# Editing a minibinder against an HPr family phosphocarrier protein

Target, an HPr family phosphocarrier protein from a Deltaproteobacteria bacterium: MQTIERELTVLNKFGLHARSAATIVKELNKYKSKVVLKKGDAVVDGKSILDIITLNCPKGSRIVAEITGEDAADAIKALTELFANRFGEE

Starting design, a 90-residue helical minibinder: SRLERFIRYFEVAIKLIKAKRKGDEKKVKKLKKKMKNLFKEQLAEYAGYEEFDEEEEEELEETVEVLMGEDLDALEKRLKKLKKELKKLQ

Backbone model:
């Protein structure tokens, strides 16, 4: 079993809102790994739109993704690319 | 408060999913509209704008459809946790 942690920075103009959260969830649902997103003391399910929204991440926010499972390496690569590409947004 | 806003997101989402399961199409339509408005309010908070860049109706609709696939029990558990947190502040 593999656990990978990686810091990600929110780069899109509007931060993690309903659309960007949906983009994250759609991608992560392709993987069996458990995904946890952390900001300070807050810990949320990376496969839930509303959980992601409650993390409260405007542009510039730094969060930690913790991914556990056999496909964790593939999941973190995909998630990293989504953050880097600003979820296809401005 | 921000916590009260998050509680409202979960309450509307739970009602929407329950209405969908019951086949109450009038209530589903009403609650979808309410959910879209809540997502727009989040954008205003993050962007600091009083006016919104209007997203495509289809993009908001697709986001709500993804949300409707979330685990109802998980959403209810999260709502209960948020309400406990709110009571600690009162």
């Amino acid at each position: 079993m593999q656990t990978i942690e990686r810091e990600l920075t929110v780069l899109n103009k509007f931060g993690l809102h309903a659309r960007s959260a949906a983009t994250i969830v759609k991608e992560l649902n392709k993987y069996k790994s458990k995904v946890v997103l952390k900001k300070g003391d807050a810990v949320v399910d990376g496969k839930s739109i509303l959980d992601i929204i409650t993390l409260n991440c405007p542009k510039g926010s730094r969060i930690v993704a913790e991914i556990t499972g056999e496909d964790a390496a593939d999941a973190i690569k995909a998630l990293t690319e989504l953050f880097a590409n600003r979820f296809g947004e401005e | 408060s921000r916590l009260e806003r998050f509680i409202r997101y979960f309450e509307v989402a739970i009602k929407l999913i329950k209405a969908k399961r019951k086949g109450d199409e009038k209530k589903v339509k009403k609650l979808k509209k309410k959910m879209k408005n809540l997502f727009k309010e989040q954008l205003a908070e993050y962007a600091g704008y009083e006016e919104f860049d209007e997203e495509e109706e289809e993009e908001l609709e697709e986001t709500v459809e993804v949300l409707m696939g979330e685990d109802l029990d998980a959403l209810e558990k999260r709502l209960k946790k948020l309400k406990k947190e709110l009571k600690k502040l009162q």

The site centered on the target's helical residues A18, A22, I49, L50, I53 and T54, a largely hydrophobic patch bordered by charged R19, K26 and D51. Target loops added F14 through H17, K47, S48 and N56 through P58.

All structures and changes in binding described here were computed, not measured. Each step edited the baseline, meaning the best design up to that point. Edited positions always belong to the binder.

## Step 1: Y49→D + L75→M

The predicted verdict on Y49→D + L75→M was an impaired binder, so the baseline stayed. Binder Y49 had grazed target F14, whereas aspartate found no lasting partner. M75, like the leucine before it, only brushed target L50. Elsewhere, binder F39 came away from target L50 and I53, which may have mattered more than either local change.

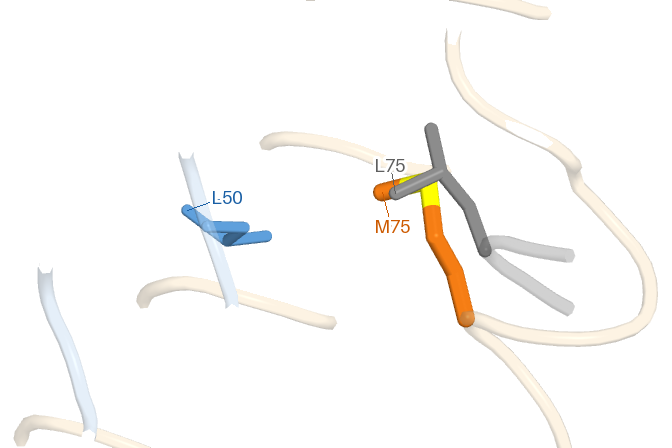
L75→M beside target L50, with the old side chain in gray, the new one in orange and the target in blue. Throughout, dashed lines are the polar contacts of just the one model drawn; the text follows the consensus of the predictions, so the two can differ.

## Step 2: Y46→H + E62→W

With Y46→H + E62→W in place, the binder was expected to bind about as before, and the pair was not kept. Histidine gave up the tyrosine's hydrogen bonds to target N56 and the C57 backbone. Tryptophan lay against target A22, T23 and K26, where glutamate had hardly reached K26. The loss and gain may have cancelled.

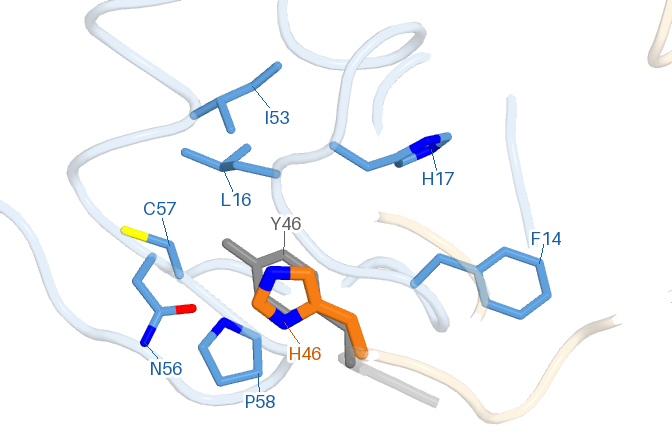
Y46→H with target F14, H17, N56, C57 and their neighbors.

## Step 3: F39→D + L43→I + V66→R + E70→N

The sequence containing F39→D + L43→I + V66→R + E70→N was predicted to bind far more loosely and was dropped. Binder F39 had covered target A18, L50 and I53. In a shifted pose, aspartate instead hydrogen-bonded to target H17 and formed a salt bridge with R19.

Binder I43 still met target F14 and H17, but R66 lost the valine's contact with target K26 and I49, and N70 lost the glutamate's hydrogen bonds to target S48 and the I49 backbone. Putting charges on hydrophobic contacts probably contributed.

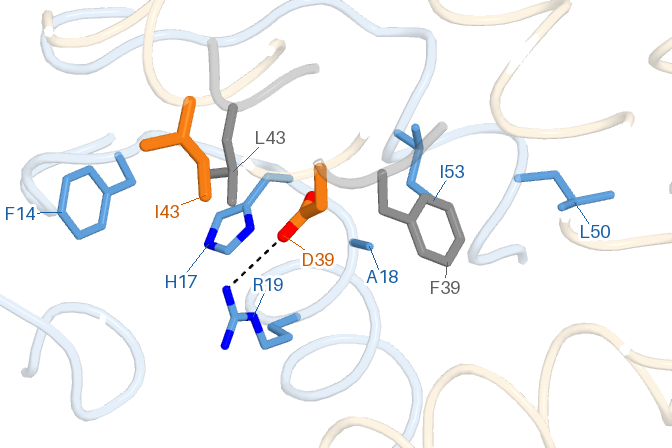
F39→D + L43→I with target F14, H17, A18, R19, L50 and I53.

## Step 4: F10→N + L43→R + E59→D + E70→W

For F10→N + L43→R + E59→D + E70→W, the computed verdict was weaker binding, and the baseline stood. Binder N10 kept target L50 but lost T54, R43 let go of target F14 and H17, and D59 traded a salt bridge with target R19 for a hydrogen bond to H17. The pose moved, with W70 resting on target A22, V25, K26 and I49. That new surface apparently could not repay the losses.

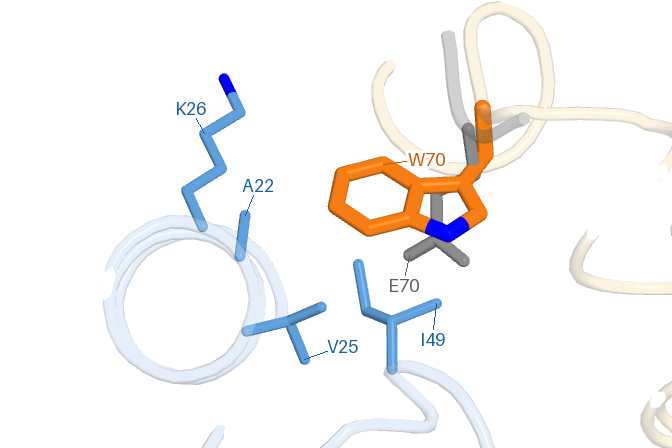
E70→W with target A22, V25, K26 and I49, the old binder overlaid on the new pose.

## Step 5: F10→Y + L38→M

Making F10→Y + L38→M left modelled binding essentially unchanged, and neither edit was retained. Tyrosine preserved the ring's contact with target L50 and T54 and added hydrogen bonds to target D51 and T54. Binder position 38 had no stable contact either way. New hydrogen bonds can bring little net gain, since polar groups must give up water to form them.

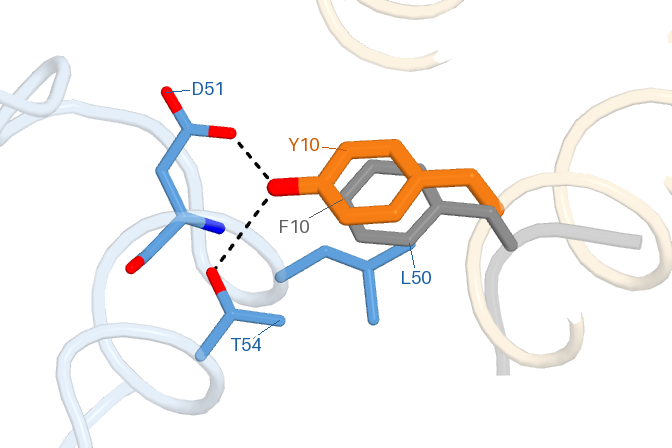
F10→Y with target L50, D51 and T54.

## Step 6: F39→D + D53→N + L67→V + E70→D

The sequence carrying F39→D + D53→N + L67→V + E70→D had much weaker predicted binding and was discarded. It could not be placed reliably on the target, so its contacts were unknown. In the baseline, binder F39 and L67 had both leaned on target L50, E70 had bonded to target S48 and I49, and binder D53 had no steady partner. Less hydrophobic surface and a shorter reach at 70 were plausible causes.

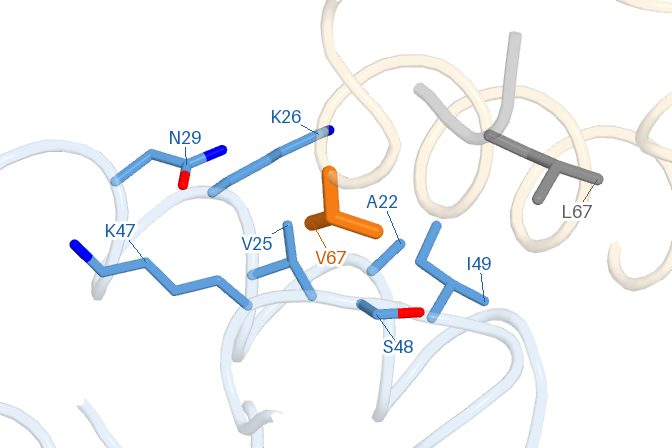
L67→V overlaid on the earlier pose, with target residues including V25, K26, S48 and I49.

## Step 7: L43→P + T63→F

L43→P + T63→F came out as a poorer binder in the prediction and was set aside. Proline, which tends to disrupt helices, lost the leucine's contact with target F14 and H17. F63 kept target A18 but left A22 for I49 and I53, while binder F39 lost target L50 and I53. The new ring may have crowded the existing one.

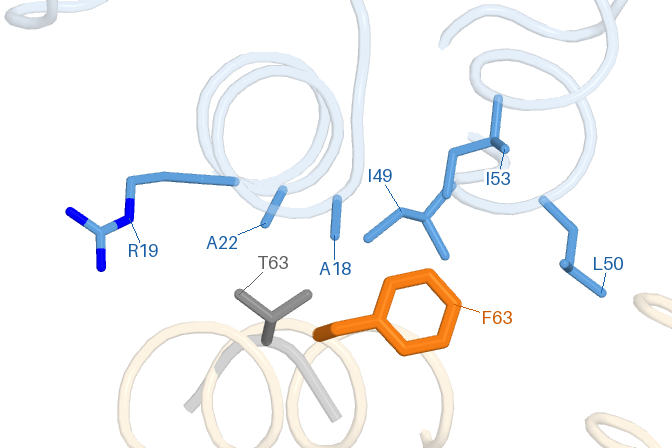
T63→F with target A18, R19, A22, I49, L50 and I53.

## Step 8: E70→R + L75→R

Once E70→R + L75→R was introduced, the binder was expected to hold far more loosely, so the baseline remained. No trustworthy pose emerged. The edits removed the glutamate that bonded to target S48 and the I49 backbone and put a charge where leucine had skimmed target L50. Long, positive side chains probably suited this corner poorly.

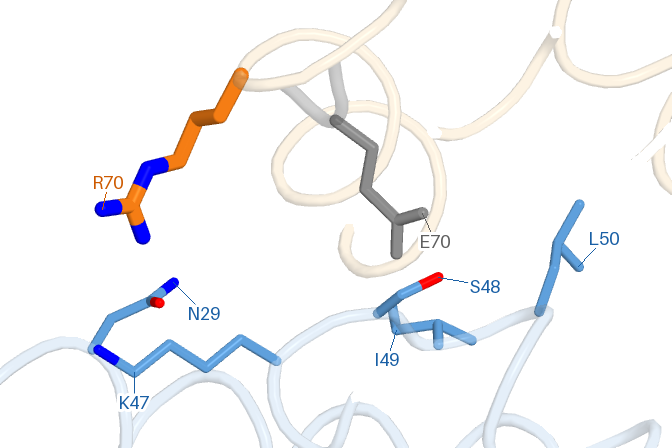
E70→R overlaid on the earlier pose, with target N29 and K47 through L50.

## Step 9: R2→K + F10→L + A47→L + Y49→D

The sequence with R2→K + F10→L + A47→L + Y49→D was modelled as binding more loosely and was not kept. Binder K2 made fainter contact with target N56 than arginine had, L10 held target L50 but lost T54, and D49 lost a light touch on target F14. Binder L47 added target K13 to its F14 contact. As in step 4, removing the ring at 10 may have hurt, though neither step isolated it.

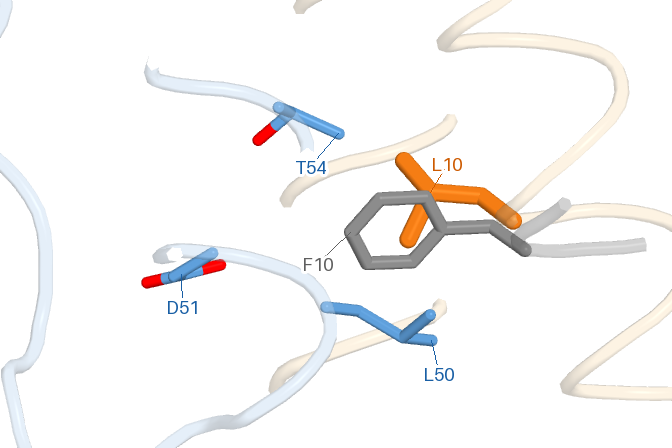
F10→L with target L50, D51 and T54.

## Step 10: Y46→R + R78→K

The predicted verdict on Y46→R + R78→K was an improved binder, which became the baseline. Tyrosine had bonded to target N56 and C57, while arginine hydrogen-bonded to the backbone of target F14 and L16. K78 kept the salt bridge with target D51 but lost the hydrogen bond to T54. Arginine is well suited to backbone carbonyls, which offered a possible explanation, although the edits were only tested together.

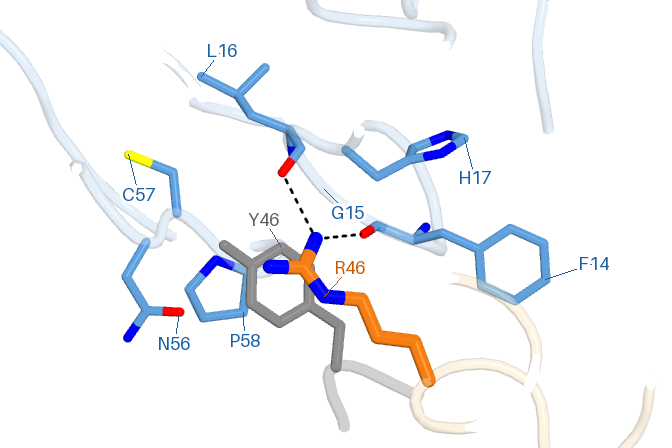
Y46→R with target F14 through H17 and N56 through P58.

## Step 11: R2→E + E70→A

With R2→E + E70→A, expected binding fell sharply, and the pair was rejected. Binder E2 scarcely reached target N56, where arginine had rested. Alanine lost the hydrogen bonds to target S48 and the I49 backbone, and binder K78 lost its salt bridge with target D51. This again suggested that the target loop needed a polar partner at binder position 70.

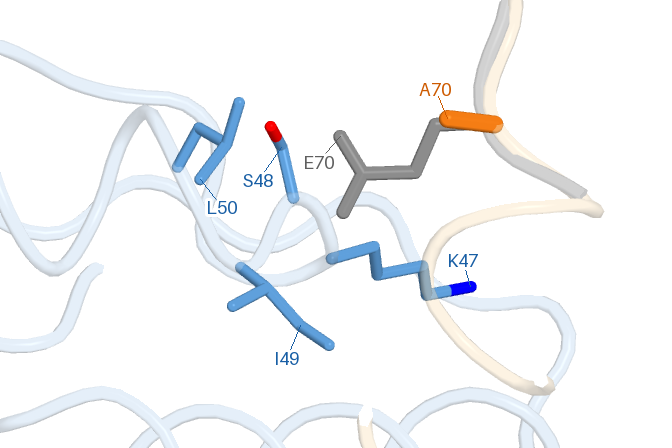
E70→A with target K47, S48, I49 and L50.

## Step 12: V66→L + L67→F

The sequence containing V66→L + L67→F was predicted to bind much more weakly and went no further. Both larger residues kept their old partners, with L66 adding target A22 and F67 adding target I49, while binder Y9 lost target L50. These contacts did not explain so large a drop, though crowding was one possibility.

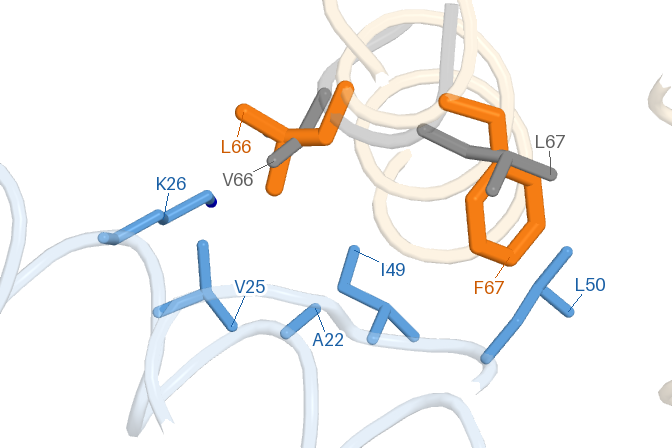
V66→L + L67→F with target A22, V25, K26, I49 and L50.

## Step 13: F6→Y + E59→Q

For F6→Y + E59→Q, the computed verdict was tighter binding, and both edits joined the baseline. Tyrosine kept the ring against target I53 and T54 and added a hydrogen bond to the I53 backbone. Glutamine stayed against target R19, replacing the salt bridge with a hydrogen bond. Adjusting polar groups while preserving shape may have been what helped.

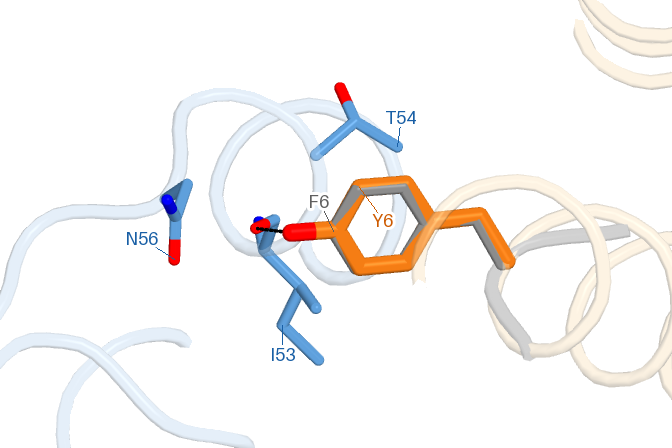
F6→Y with target I53, T54 and N56.

## Step 14: A47→Q + Y49→K

After A47→Q + Y49→K, the binder was predicted to bind much as before, so the baseline did not change. Glutamine touched target F14 as alanine had, and lysine gained an F14 contact that tyrosine had lacked. Binder Q59 lost its hydrogen bond to target R19, perhaps offsetting any benefit.

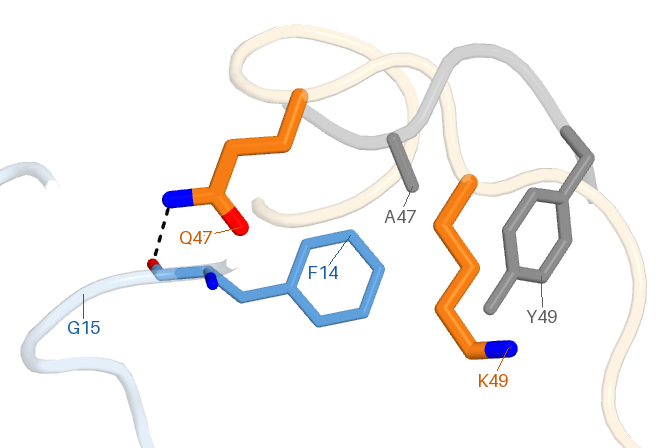
A47→Q + Y49→K with target F14 and G15, the old binder overlaid on the new pose.

## Step 15: Y9→Q + Y49→K + E70→Q + L75→Y

The sequence bearing Y9→Q + Y49→K + E70→Q + L75→Y was modelled as binding more tightly and became the baseline. Q70 kept the hydrogen bond to the target's I49 backbone and exchanged the one to S48 for one to the K47 backbone. Where leucine had only grazed target S48, Y75 lay against target L50 and bonded to its backbone. Binder K49 again met target F14.

In return, binder Q9 drew back from target L50 and I53, Y6 lost its hydrogen bond and K78 lost its salt bridge. Fuller pairing with the target backbone may have outweighed these costs, but no single edit could be credited.

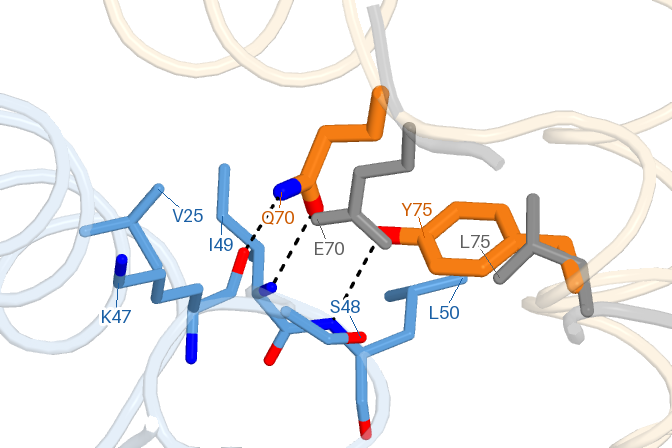
E70→Q + L75→Y with target V25 and K47 through L50.

## Step 16: Q70→L + Y75→S

The prediction for Q70→L + Y75→S was a severely impaired binder, and the edits were dropped. No dependable pose was found. Leucine's side chain could not reproduce the glutamine's bonds to the backbone of target K47 and I49, and serine was probably too short to replace tyrosine against target L50.

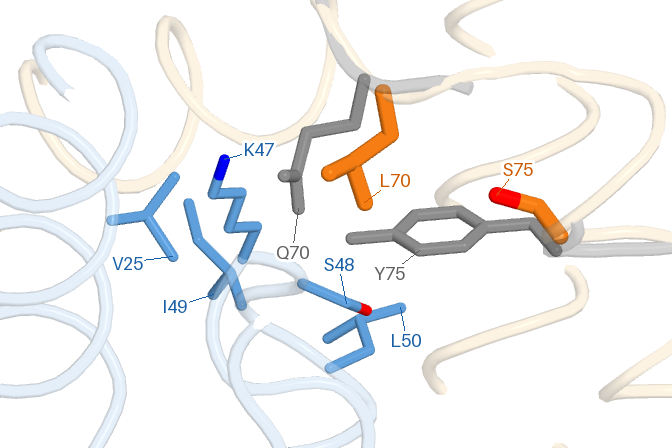
Q70→L + Y75→S overlaid on the earlier pose, with target V25 and K47 through L50.

## Step 17: Y6→G + A13→V

Once Y6→G + A13→V was made, the binder was expected to bind far more loosely, and the baseline was kept. Glycine removed the ring that had covered target I53 and T54, leaving a faint touch on T54. V13 met target L50 more fully than alanine had, but binder V66 lost target K26, and Q70 no longer nestled against target S48 and I49. The missing ring, a less stable helix or the added bulk could each have contributed.

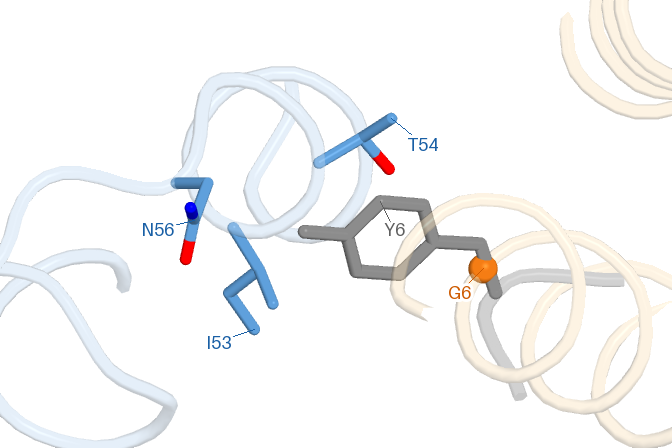
Y6→G with target I53, T54 and N56.

## The final design

The best design came from step 15, and its predicted binding was far better than that of the start. It carried F6→Y + Y9→Q + Y46→R + Y49→K + E59→Q + E70→Q + L75→Y + R78→K.

Final sequence: SRLERYIRQFEVAIKLIKAKRKGDEKKVKKLKKKMKNLFKEQLAERAGKEEFDEEEEEQLEETVEVLMGQDLDAYEKKLKKLKKELKKLQ

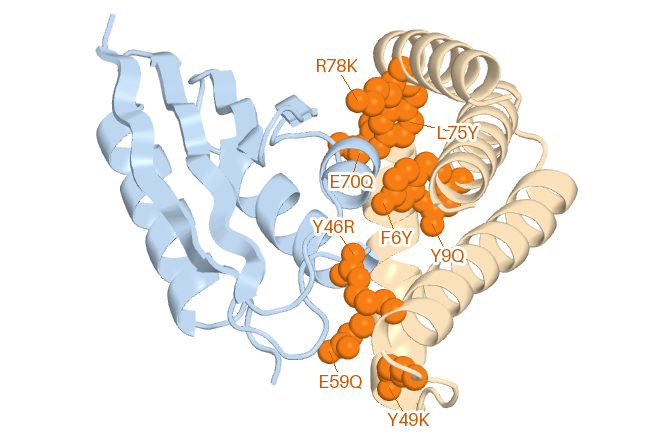
The final complex, with the target in pale blue, the binder in pale orange and side chains that differ from the start as orange spheres.

## What this target wants from a binder

Because edits always came in groups, these preferences are inferences. The predictions favored a hydrophobic center, with aromatic rings at binder positions 6, 10 and 39 covering target L50, I53 and T54. Around them, binder L43 met target F14 and H17, and the modestly sized binder residues T63, V66 and L67 fitted against the target helices.

At the edges, they favored long side chains that could hydrogen-bond to the target backbone: binder R46 to target F14 and L16, Q70 to target K47 and I49, and Y75 to target L50. Glutamate also served at 70, but every other residue tried there came with weaker predicted binding. The salt bridges to target R19 and D51 appeared dispensable.

The predictions disfavored variants with aspartate at binder position 39 or 49, no ring at 6 or 10, a replacement for L43, or extra bulk at 63, 66 and 67. They tended to favor keeping the hydrophobic fit intact while pairing with the target backbone around it.